Fitting a Helical Minibinder to a Polyketide Cyclase/Dehydrase

A surface made mostly of leucine, valine, alanine and proline offers no charges to pair with and few side chains that can form hydrogen bonds. A binder must recognize it by the shape of its nonpolar groups and by whatever backbone lies exposed. Such a site occurs on the target here, a polyketide cyclase/dehydrase from Thioalkalivibrio. The structures and outcomes that follow come from a computational model, and remain plausible predictions that no experiment has checked.

Target sequence: MSVIHHEMEIDAAPEAVFDLMARVEAFAAYSEAIESITRVGPERYRWRVRVAGVPLVFDVEELVAVPPRLLGWRALAGLSCEGCYRLTPSARGTHLELAVRCGDENPLTDGLLGLAAHPLLDALGAEVVRNAWPRLHGA

Starting binder, 69 residues: DNLFARLVVLVFNGASEEELKDILIEILRAINKGSSKVSGMSKKQQRKITKHVANYFKDDEEVRELVAQ

Folding the sequences together gives this model.
Amino acid sequence: MSVIHHEMEIDAAPEAVFDLMARVEAFAAYSEAIESITRVGPERYRWRVRVAGVPLVFDVEELVAVPPRLLGWRALAGLSCEGCYRLTPSARGTHLELAVRCGDENPLTDGLLGLAAHPLLDALGAEVVRNAWPRLHGA
Amino acid sequence: DNLFARLVVLVFNGASEEELKDILIEILRAINKGSSKVSGMSKKQQRKITKHVANYFKDDEEVRELVAQ
């Protein structure tokens, strides 16, 4: 039932932002929290990340891509989550919306996902945009 | 020492309600002490998690006592 919704403004054209996000394996270079991203199948990548020293491993599988506007995916860990990035032009470049729905109908878990994940997603998103700045602007 | 990040990892790993309750009690104690272990959460978010936990575990005496502090 709960949907994690996250938004950010990125000072780059939607095509550049989409290209960054579609190059999944390169994403590991943009955050120290990402230990590795390894292709494990067609359109499927295994992420190994560290959160507070605790490893988290999950697979991400692309479901749909409508460049430069939409990238839909699912994440498979203990929970199975589906989500999408929606990109729209904005005055400052790109308005990015992330929406994630996880398949656990337990009210405890649903509430915790919405409350606990948001600040960490904020910090990760800001780190990635900061570290990917040269790529987003033609370097 | 980031209880908030540990909670996130447990949730995504599909932790049991018992495991989640254990970390949530630790979080409530840390909130009550003003511990740096919950500094990754704003005060607003600390209040929202406290309310969610209190509602879900409303029949648990230990949780009720921690929330009342």
């Amino acid at each position: 039932m709960s949907v994690i919704h996250h938004e950010m403004e990125i000072d780059a054209a939607p095509e550049a932002v989409f290209d960054l996000m579609a190059r999944v394996e390169a994403f590991a270079a943009y955050s120290e929290a990402i230990e590795s991203i390894t292709r494990v199948g067609p359109e499927r990548y295994r992420w190994r990340v560290r959160v507070a020293g605790v490893p988290l491993v999950f697979d991400v599988e692309e479901l749909v891509a409508v460049p430069p506007r939409l990238l839909g995916w699912r994440a498979l860990a203990g929970l199975s989550c589906e989500g999408c990035y929606r990109l729209t032009p904005s005055a400052r470049g790109t308005h990015l919306e992330l929406a994630v729905r996880c398949g656990d109908e337990n009210p405890l878990t649903d509430g915790l996902l919405g409350l606990a994940a948001h600040p960490l997603l904020d910090a990760l998103g800001a780190e990635v945009v900061r570290n990917a700045w040269p790529r987003l602007h033609g370097a | 020492d980031n209880l908030f990040a540990r909670l996130v990892v447990l949730v995504f790993n599909g932790a049991s309600e018992e495991e989640l309750k254990d970390i949530l009690i630790e979080i409530l104690r840390a909130i009550n002490k003003g511990s740096s272990k919950v500094s990754g959460m704003s005060k607003k978010q600390q209040r929202k998690i406290t309310k969610h936990v209190a509602n879900y575990f409303k029949d648990d005496e230990e949780v009720r006592e921690l929330v009342a502090q």

The target presents a helical stretch from Pro107 to Leu120, strands bearing Val51, Val54 and Leu56, and a loop containing Gly78 and Leu79. The binder's first helix spans these elements, while its second and third meet the helical stretch. Each variant changes the binder and is compared with the reference, the best design up to that point.

1. L20K/I49L makes the modelled interface deteriorate sharply. In the binder's second helix, position 20 leaves the target's Leu108 for Thr109; in the third, position 49 shifts from the target's Leu115 to Leu112. The binder's Leu7 also loses Leu112. A charged lysine is probably a poor substitute for leucine beside this oily patch, although the two changes cannot be judged separately.

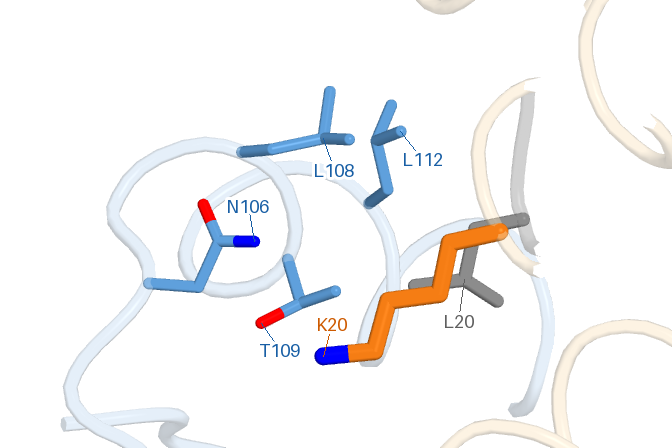
L20K near the target's Leu108, Thr109 and Leu112, with the old side chain gray, the new one orange and target residues blue. Here and below, any dashes link polar atoms that lie close in one sampled model; only those that persist from model to model count as bonds in the text.

2. H52F outperforms the reference in silico and is carried forward. His52, in the binder's third helix, hydrogen-bonds to the backbone of the target's Pro107 and Leu108. Phenylalanine gives up those bonds but still lies against Leu108, Gly111, Leu112 and Leu115, and the binder's Glu17 now reaches Leu108. Glycine leaves a hollow among the leucines, and a nonpolar ring plausibly fills it better than an imidazole that must shed water.

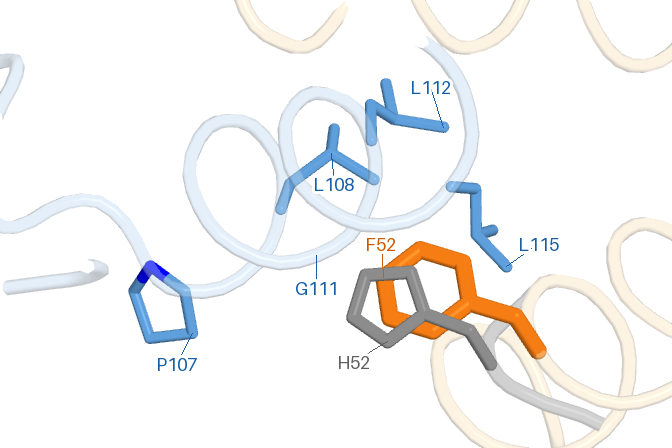
H52F beside the target's Leu108, Gly111, Leu112 and Leu115.

3. G14W/F52M underperforms badly in silico, and the model cannot place the binder with confidence. In the reference, the binder's loop residue Gly14 only grazes the target's Gly78 and Leu79. Tryptophan may crowd this turn, or flexible methionine may replace the Phe52 ring poorly, but without a reliable complex neither idea can be checked.

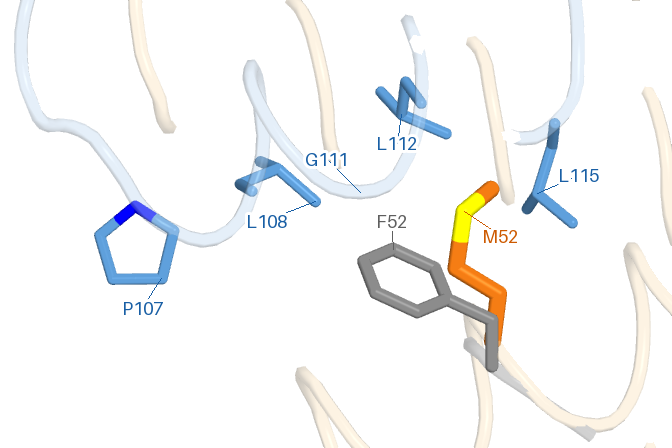
F52M, with the variant laid onto the earlier design's pose, near the target's Leu108, Gly111, Leu112 and Leu115.

4. With F12L/F52H, the modelled interface deteriorates. Phe12, in the binder's first helix, touches the target's Leu56, Cys81 and Leu113 and bonds backbone to backbone with Gly78 and Leu79. Leucine here keeps only the bond to Leu79. The binder's His52 bonds to the target's Leu108 backbone but misses Leu115. Undoing the earlier gain at position 52 could be enough to explain the loss.

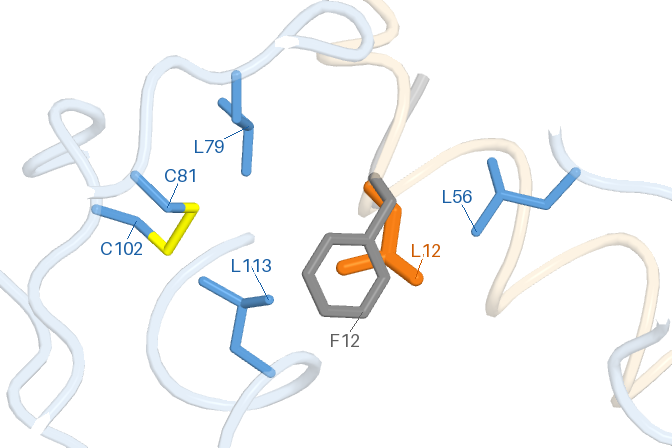
F12L among the target's Leu56, Leu79, Cys81 and Leu113.

5. A5I/K48Y falls far below the reference in silico. The binder's position 5, in the first helix, moves from the target's Val51 to Ala52 and Val54. Position 48, in the third, trades contact with the target's Leu115 for a hydrogen bond to the Gly111 backbone. The binder's Phe12 also loses the target's Leu56, suggesting that the added bulk displaces the first helix.

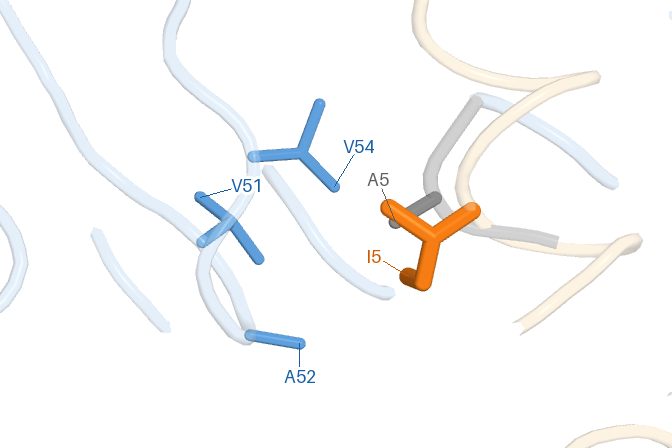
A5I beside the target's Val51, Ala52 and Val54.

6. L20M/F57G causes a severe deterioration, leaving no dependable model of the complex. In the reference, the binder's Leu20 touches the target's Leu108 and Leu112, and its loop residue Phe57 also covers Leu108. Glycine removes that ring and frees the backbone, which may loosen both fold and interface. The part played by methionine is unknown.

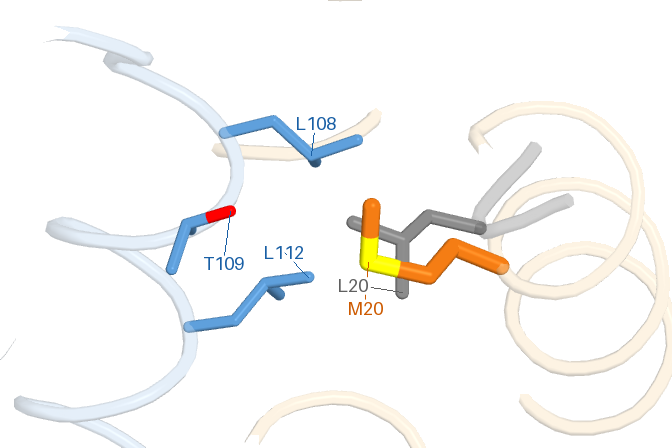
L20M near the target's Leu108, Thr109 and Leu112.

7. R6W/L7W strongly underperforms in silico. In the binder's first helix, Trp6 rests on the target's Val54, which arginine only brushed, and Trp7 keeps Leu112 while adding Ala116. The sole loss is between the binder's Asn2 and the target's Ala52, so the contacts do not explain so large a decline.

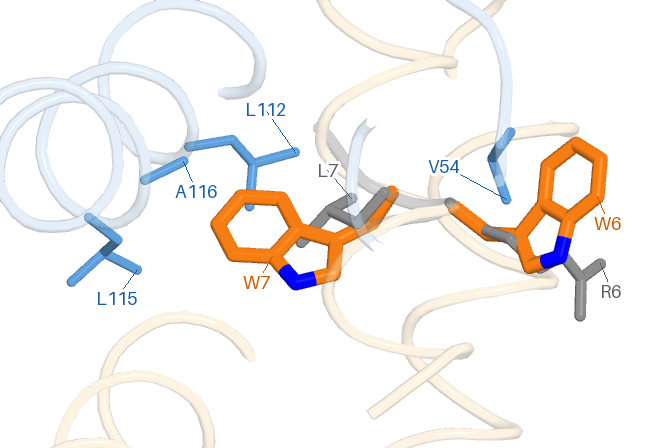
R6W/L7W with the target's Val54, Leu112, Leu115 and Ala116.

8. For V11Y/F57L, the modelled interface deteriorates markedly. The binder's Val11 sits against the target's Leu112 and Leu113; tyrosine extends to Leu79, Thr109 and Ala116 and bonds to the Thr109 backbone. Yet the binder's Leu7 loses the target's Leu112, its Val8 loses Leu120, and its shortened residue 57 no longer holds Leu108. The large ring may be prying its neighbors away, though the loss of Phe57 could matter as much.

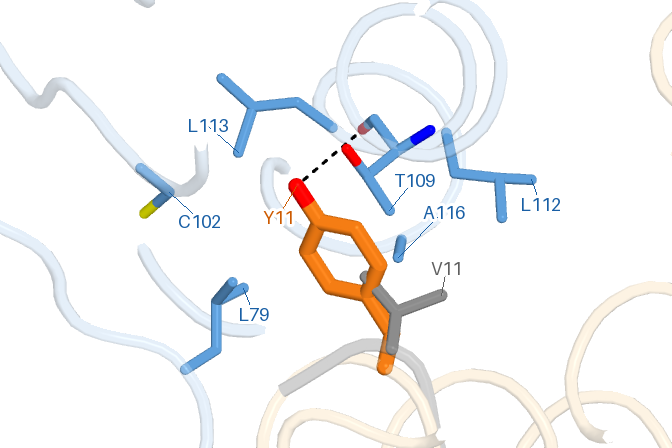
V11Y among the target's Leu79, Thr109, Leu112, Leu113 and Ala116.

9. E17I/F52T underperforms the reference in silico. Position 17, in the binder's second helix, moves from the target's Leu108 to Asn106. Thr52 retains only the target's Gly111, giving up the surrounding leucines. Threonine seems too short to span this hollow, although both changes withdraw cover from Leu108.

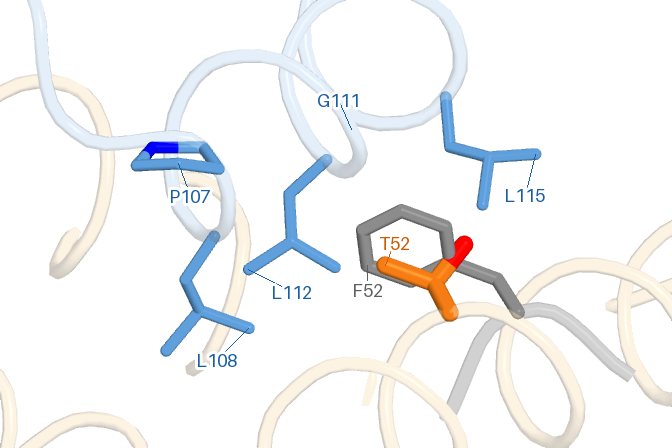
F52T facing the target's Leu108, Gly111, Leu112 and Leu115.

10. Under V9I/F52H, the modelled interface deteriorates. Val9, in the binder's first helix, touches the target's Val51, Val54 and Leu56, whereas isoleucine reaches Pro55 instead. The binder's His52 keeps the ring's neighbors and bonds to the target's Leu108 backbone. The weaker fit to the strands may contribute, but histidine is already known to be less favored in the model.

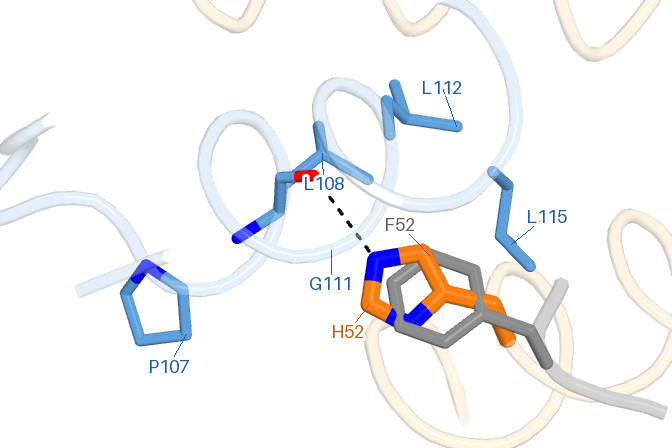
F52H beside the target's Leu108, Gly111, Leu112 and Leu115.

11. F4M/Q45T leaves the modelled interface essentially level with the reference and is not kept. Met4, early in the binder's first helix, touches the target's Ala116 as phenylalanine did. Thr45, in the third helix, skims the target's Leu115 much as glutamine did. An aromatic ring therefore appears dispensable at position 4.

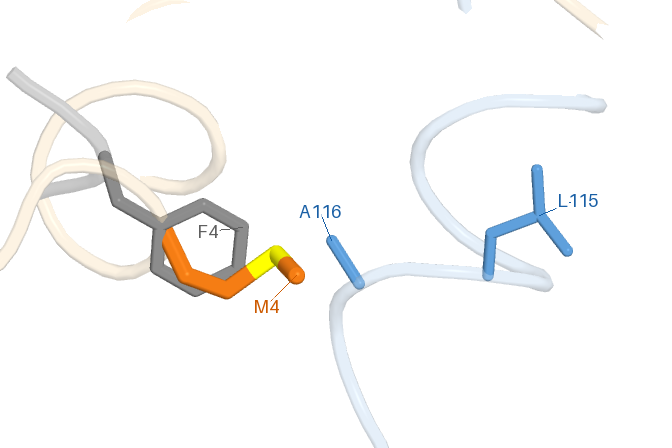
F4M near the target's Leu115 and Ala116.

12. Q45L performs about the same as the reference in silico, so glutamine stays. The binder's Gln45 has only glancing contact with the target's Leu115 and Pro119, while leucine settles against Leu115. Extra nonpolar contact at this edge of the site seems to be worth little.

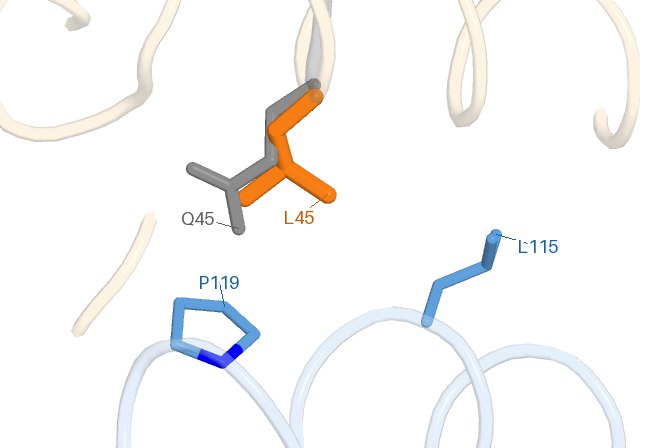
Q45L beside the target's Leu115 and Pro119.

13. F4V, a single change, underperforms in silico. The binder's Val4 scarcely reaches the target's Ala116, and the shifts elsewhere match those of the neutral F4M/Q45T variant. The lost contact may not be the cause: valine branches at its beta carbon and suits a helix less well than phenylalanine or methionine, which could unsettle this first turn.

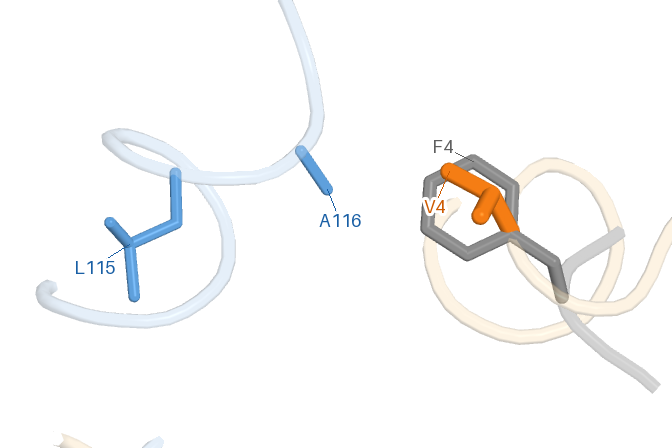
F4V near the target's Leu115 and Ala116.

14. L10V/F12L improves the modelled interface and joins Phe52 in the reference. The binder's Leu10 had no stable partner, but Val10 meets the target's Val54, as Arg6 now does. The binder's Leu12 gives up the target's Cys81 while keeping Leu56, Leu113 and the backbone bonds to Gly78 and Leu79. The smaller side chains may let the first helix settle differently against the strands. Neither earns the credit alone, but Leu12 is evidently acceptable here, unlike in its earlier pairing with His52.

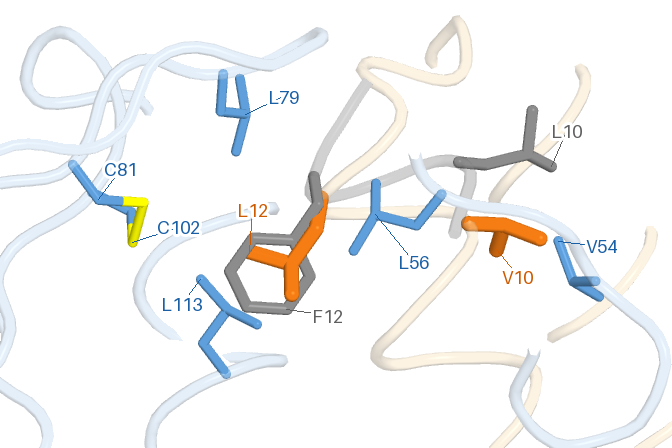
L10V/F12L with the target's Val54, Leu56, Leu79, Cys81 and Leu113.

15. V8I makes no appreciable difference in silico and is set aside. The binder's Val8 lies against the target's Ala116, Ala117 and Leu120, and isoleucine adds Leu113. At the same time, the binder's Leu12 loses Leu113 and its Ile49 loses Leu115. The extra carbon appears to redistribute contact without a net benefit.

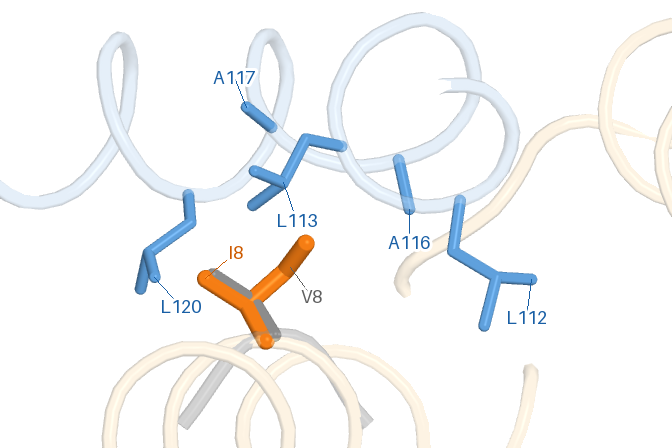
V8I among the target's Leu113, Ala116, Ala117 and Leu120.

16. F52H, now on its own, makes the modelled interface deteriorate. The binder's histidine bonds to the backbone of the target's Leu108 and Asp110, but of the ring's nonpolar partners it keeps only Leu112. The binder's Leu7 and Val11 also lose Leu112. This mirrors variant 2 in a different background and supports the inference that nonpolar cover matters more here than hydrogen bonds.

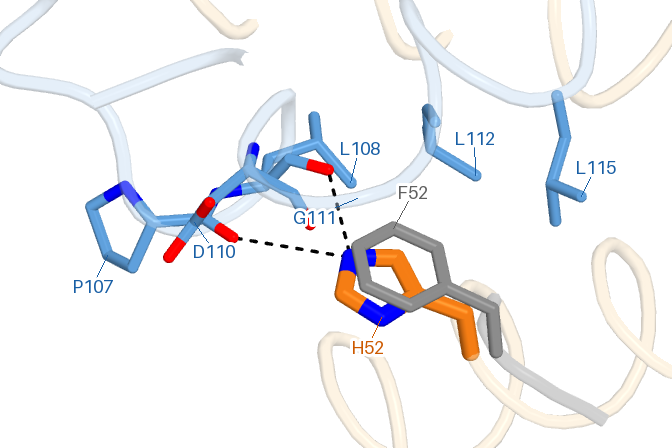
F52H near the target's Leu108, Asp110, Gly111, Leu112 and Leu115.

17. F4Q/V9L outperforms the reference in silico, and both changes are retained. The binder's position 4 only grazes the target's Ala116, before and after, and Leu9 meets the same Val51, Val54 and Leu56 as valine. The binder's Lys48 gains the target's Leu115 while Ile49 loses Leu112. These contacts do little to explain the gain. Glutamine may suit a largely exposed position, leucine may fit the strands more closely, and both favor a helix.

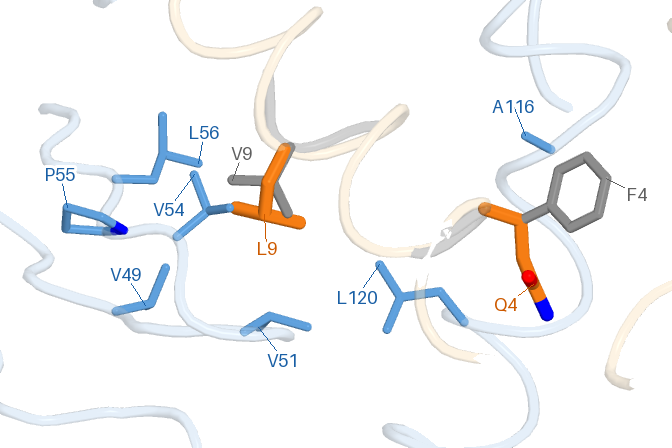
F4Q/V9L with the target's Val51, Val54, Leu56 and Ala116.

18. L24I/F52Y underperforms in silico. Position 24, in the binder's second helix, touches the target's Leu112 with either side chain. Tyr52 bonds to the target's Pro107 backbone and keeps Gly111 and Leu115, but loses Leu108 and Leu112. The hydroxyl may draw the ring off those leucines, though a cost from isoleucine cannot be excluded.

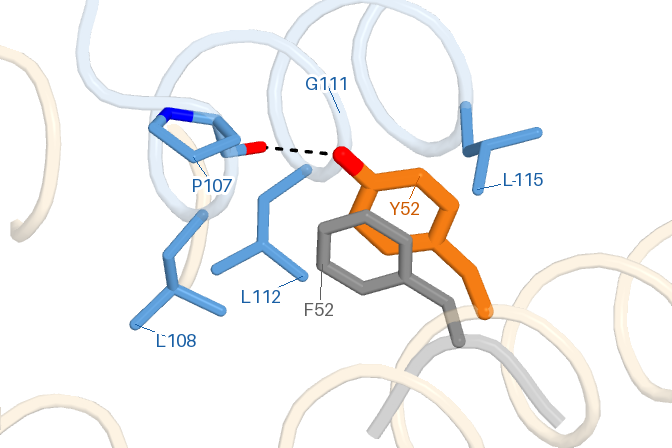
F52Y beside the target's Pro107, Leu108, Gly111, Leu112 and Leu115.

19. With L9R/L12K, the modelled interface deteriorates drastically, and no trustworthy binding arrangement emerges. The binder's Leu9 and Leu12 had together covered the target's Val51, Val54, Leu56 and Leu113. Burying positive charges there, without acidic partners, is probably too costly.

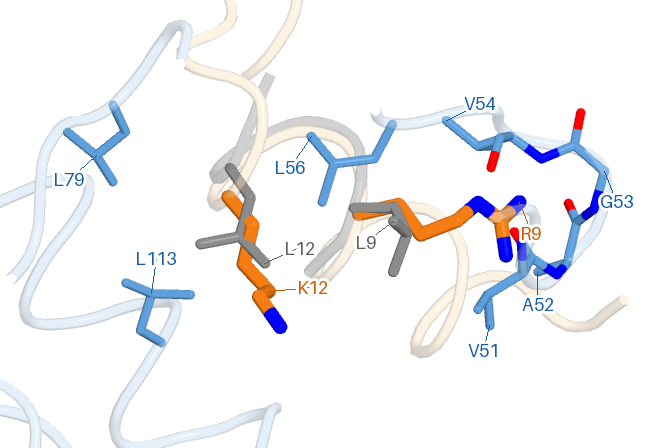
L9R/L12K, with the variant laid onto the earlier design's pose, near the target's Val51, Val54, Leu56, Leu79 and Leu113.

The best design overall is variant 17, which carries F4Q/V9L/L10V/F12L/H52F. It far outperforms the starting binder in silico, and its interface is predicted with confidence.

Final sequence: DNLQARLVLVVLNGASEEELKDILIEILRAINKGSSKVSGMSKKQQRKITKFVANYFKDDEEVRELVAQ

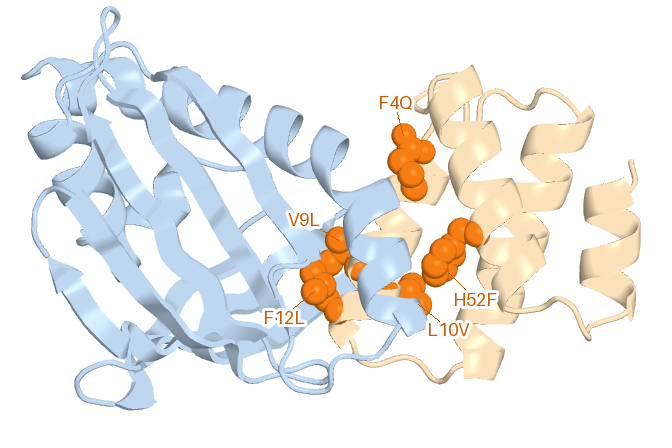
The whole final complex, with the target pale blue, the binder pale orange and the side chains that differ from the start as orange spheres.

The predictions favor a binder whose first helix presents small to medium aliphatic side chains. Leu9 and Val10 meet the target's strands, Leu12 bridges its Leu56 and Leu113, and Leu7, Val8 and Val11 line its helical stretch. Polar recognition is directed at the target's backbone, with the binder's residue 12 bonding to Leu79 and Asn13 to Pro55.

The best-supported preference is for phenylalanine at binder position 52, over the target's Gly111 and between Leu108, Leu112 and Leu115. Histidine does worse in direct comparisons, and every paired variant with methionine, threonine or tyrosine there also underperforms. The binder's Leu20, Leu24, Ile49, Tyr56 and Phe57 complete the nonpolar cover of these leucines. At the margins, position 45 gains nothing from leucine, and position 4 accepts methionine or glutamine in the combinations tried but disfavors valine.

On the less certain evidence of paired changes, the predictions discourage positive charge at binder positions 9, 12 and 20, added bulk at 5, 6, 7, 11 and 14, and loss of the ring at 57. Above all, they favor keeping the target's leucines covered over exchanging that cover for a hydrogen bond.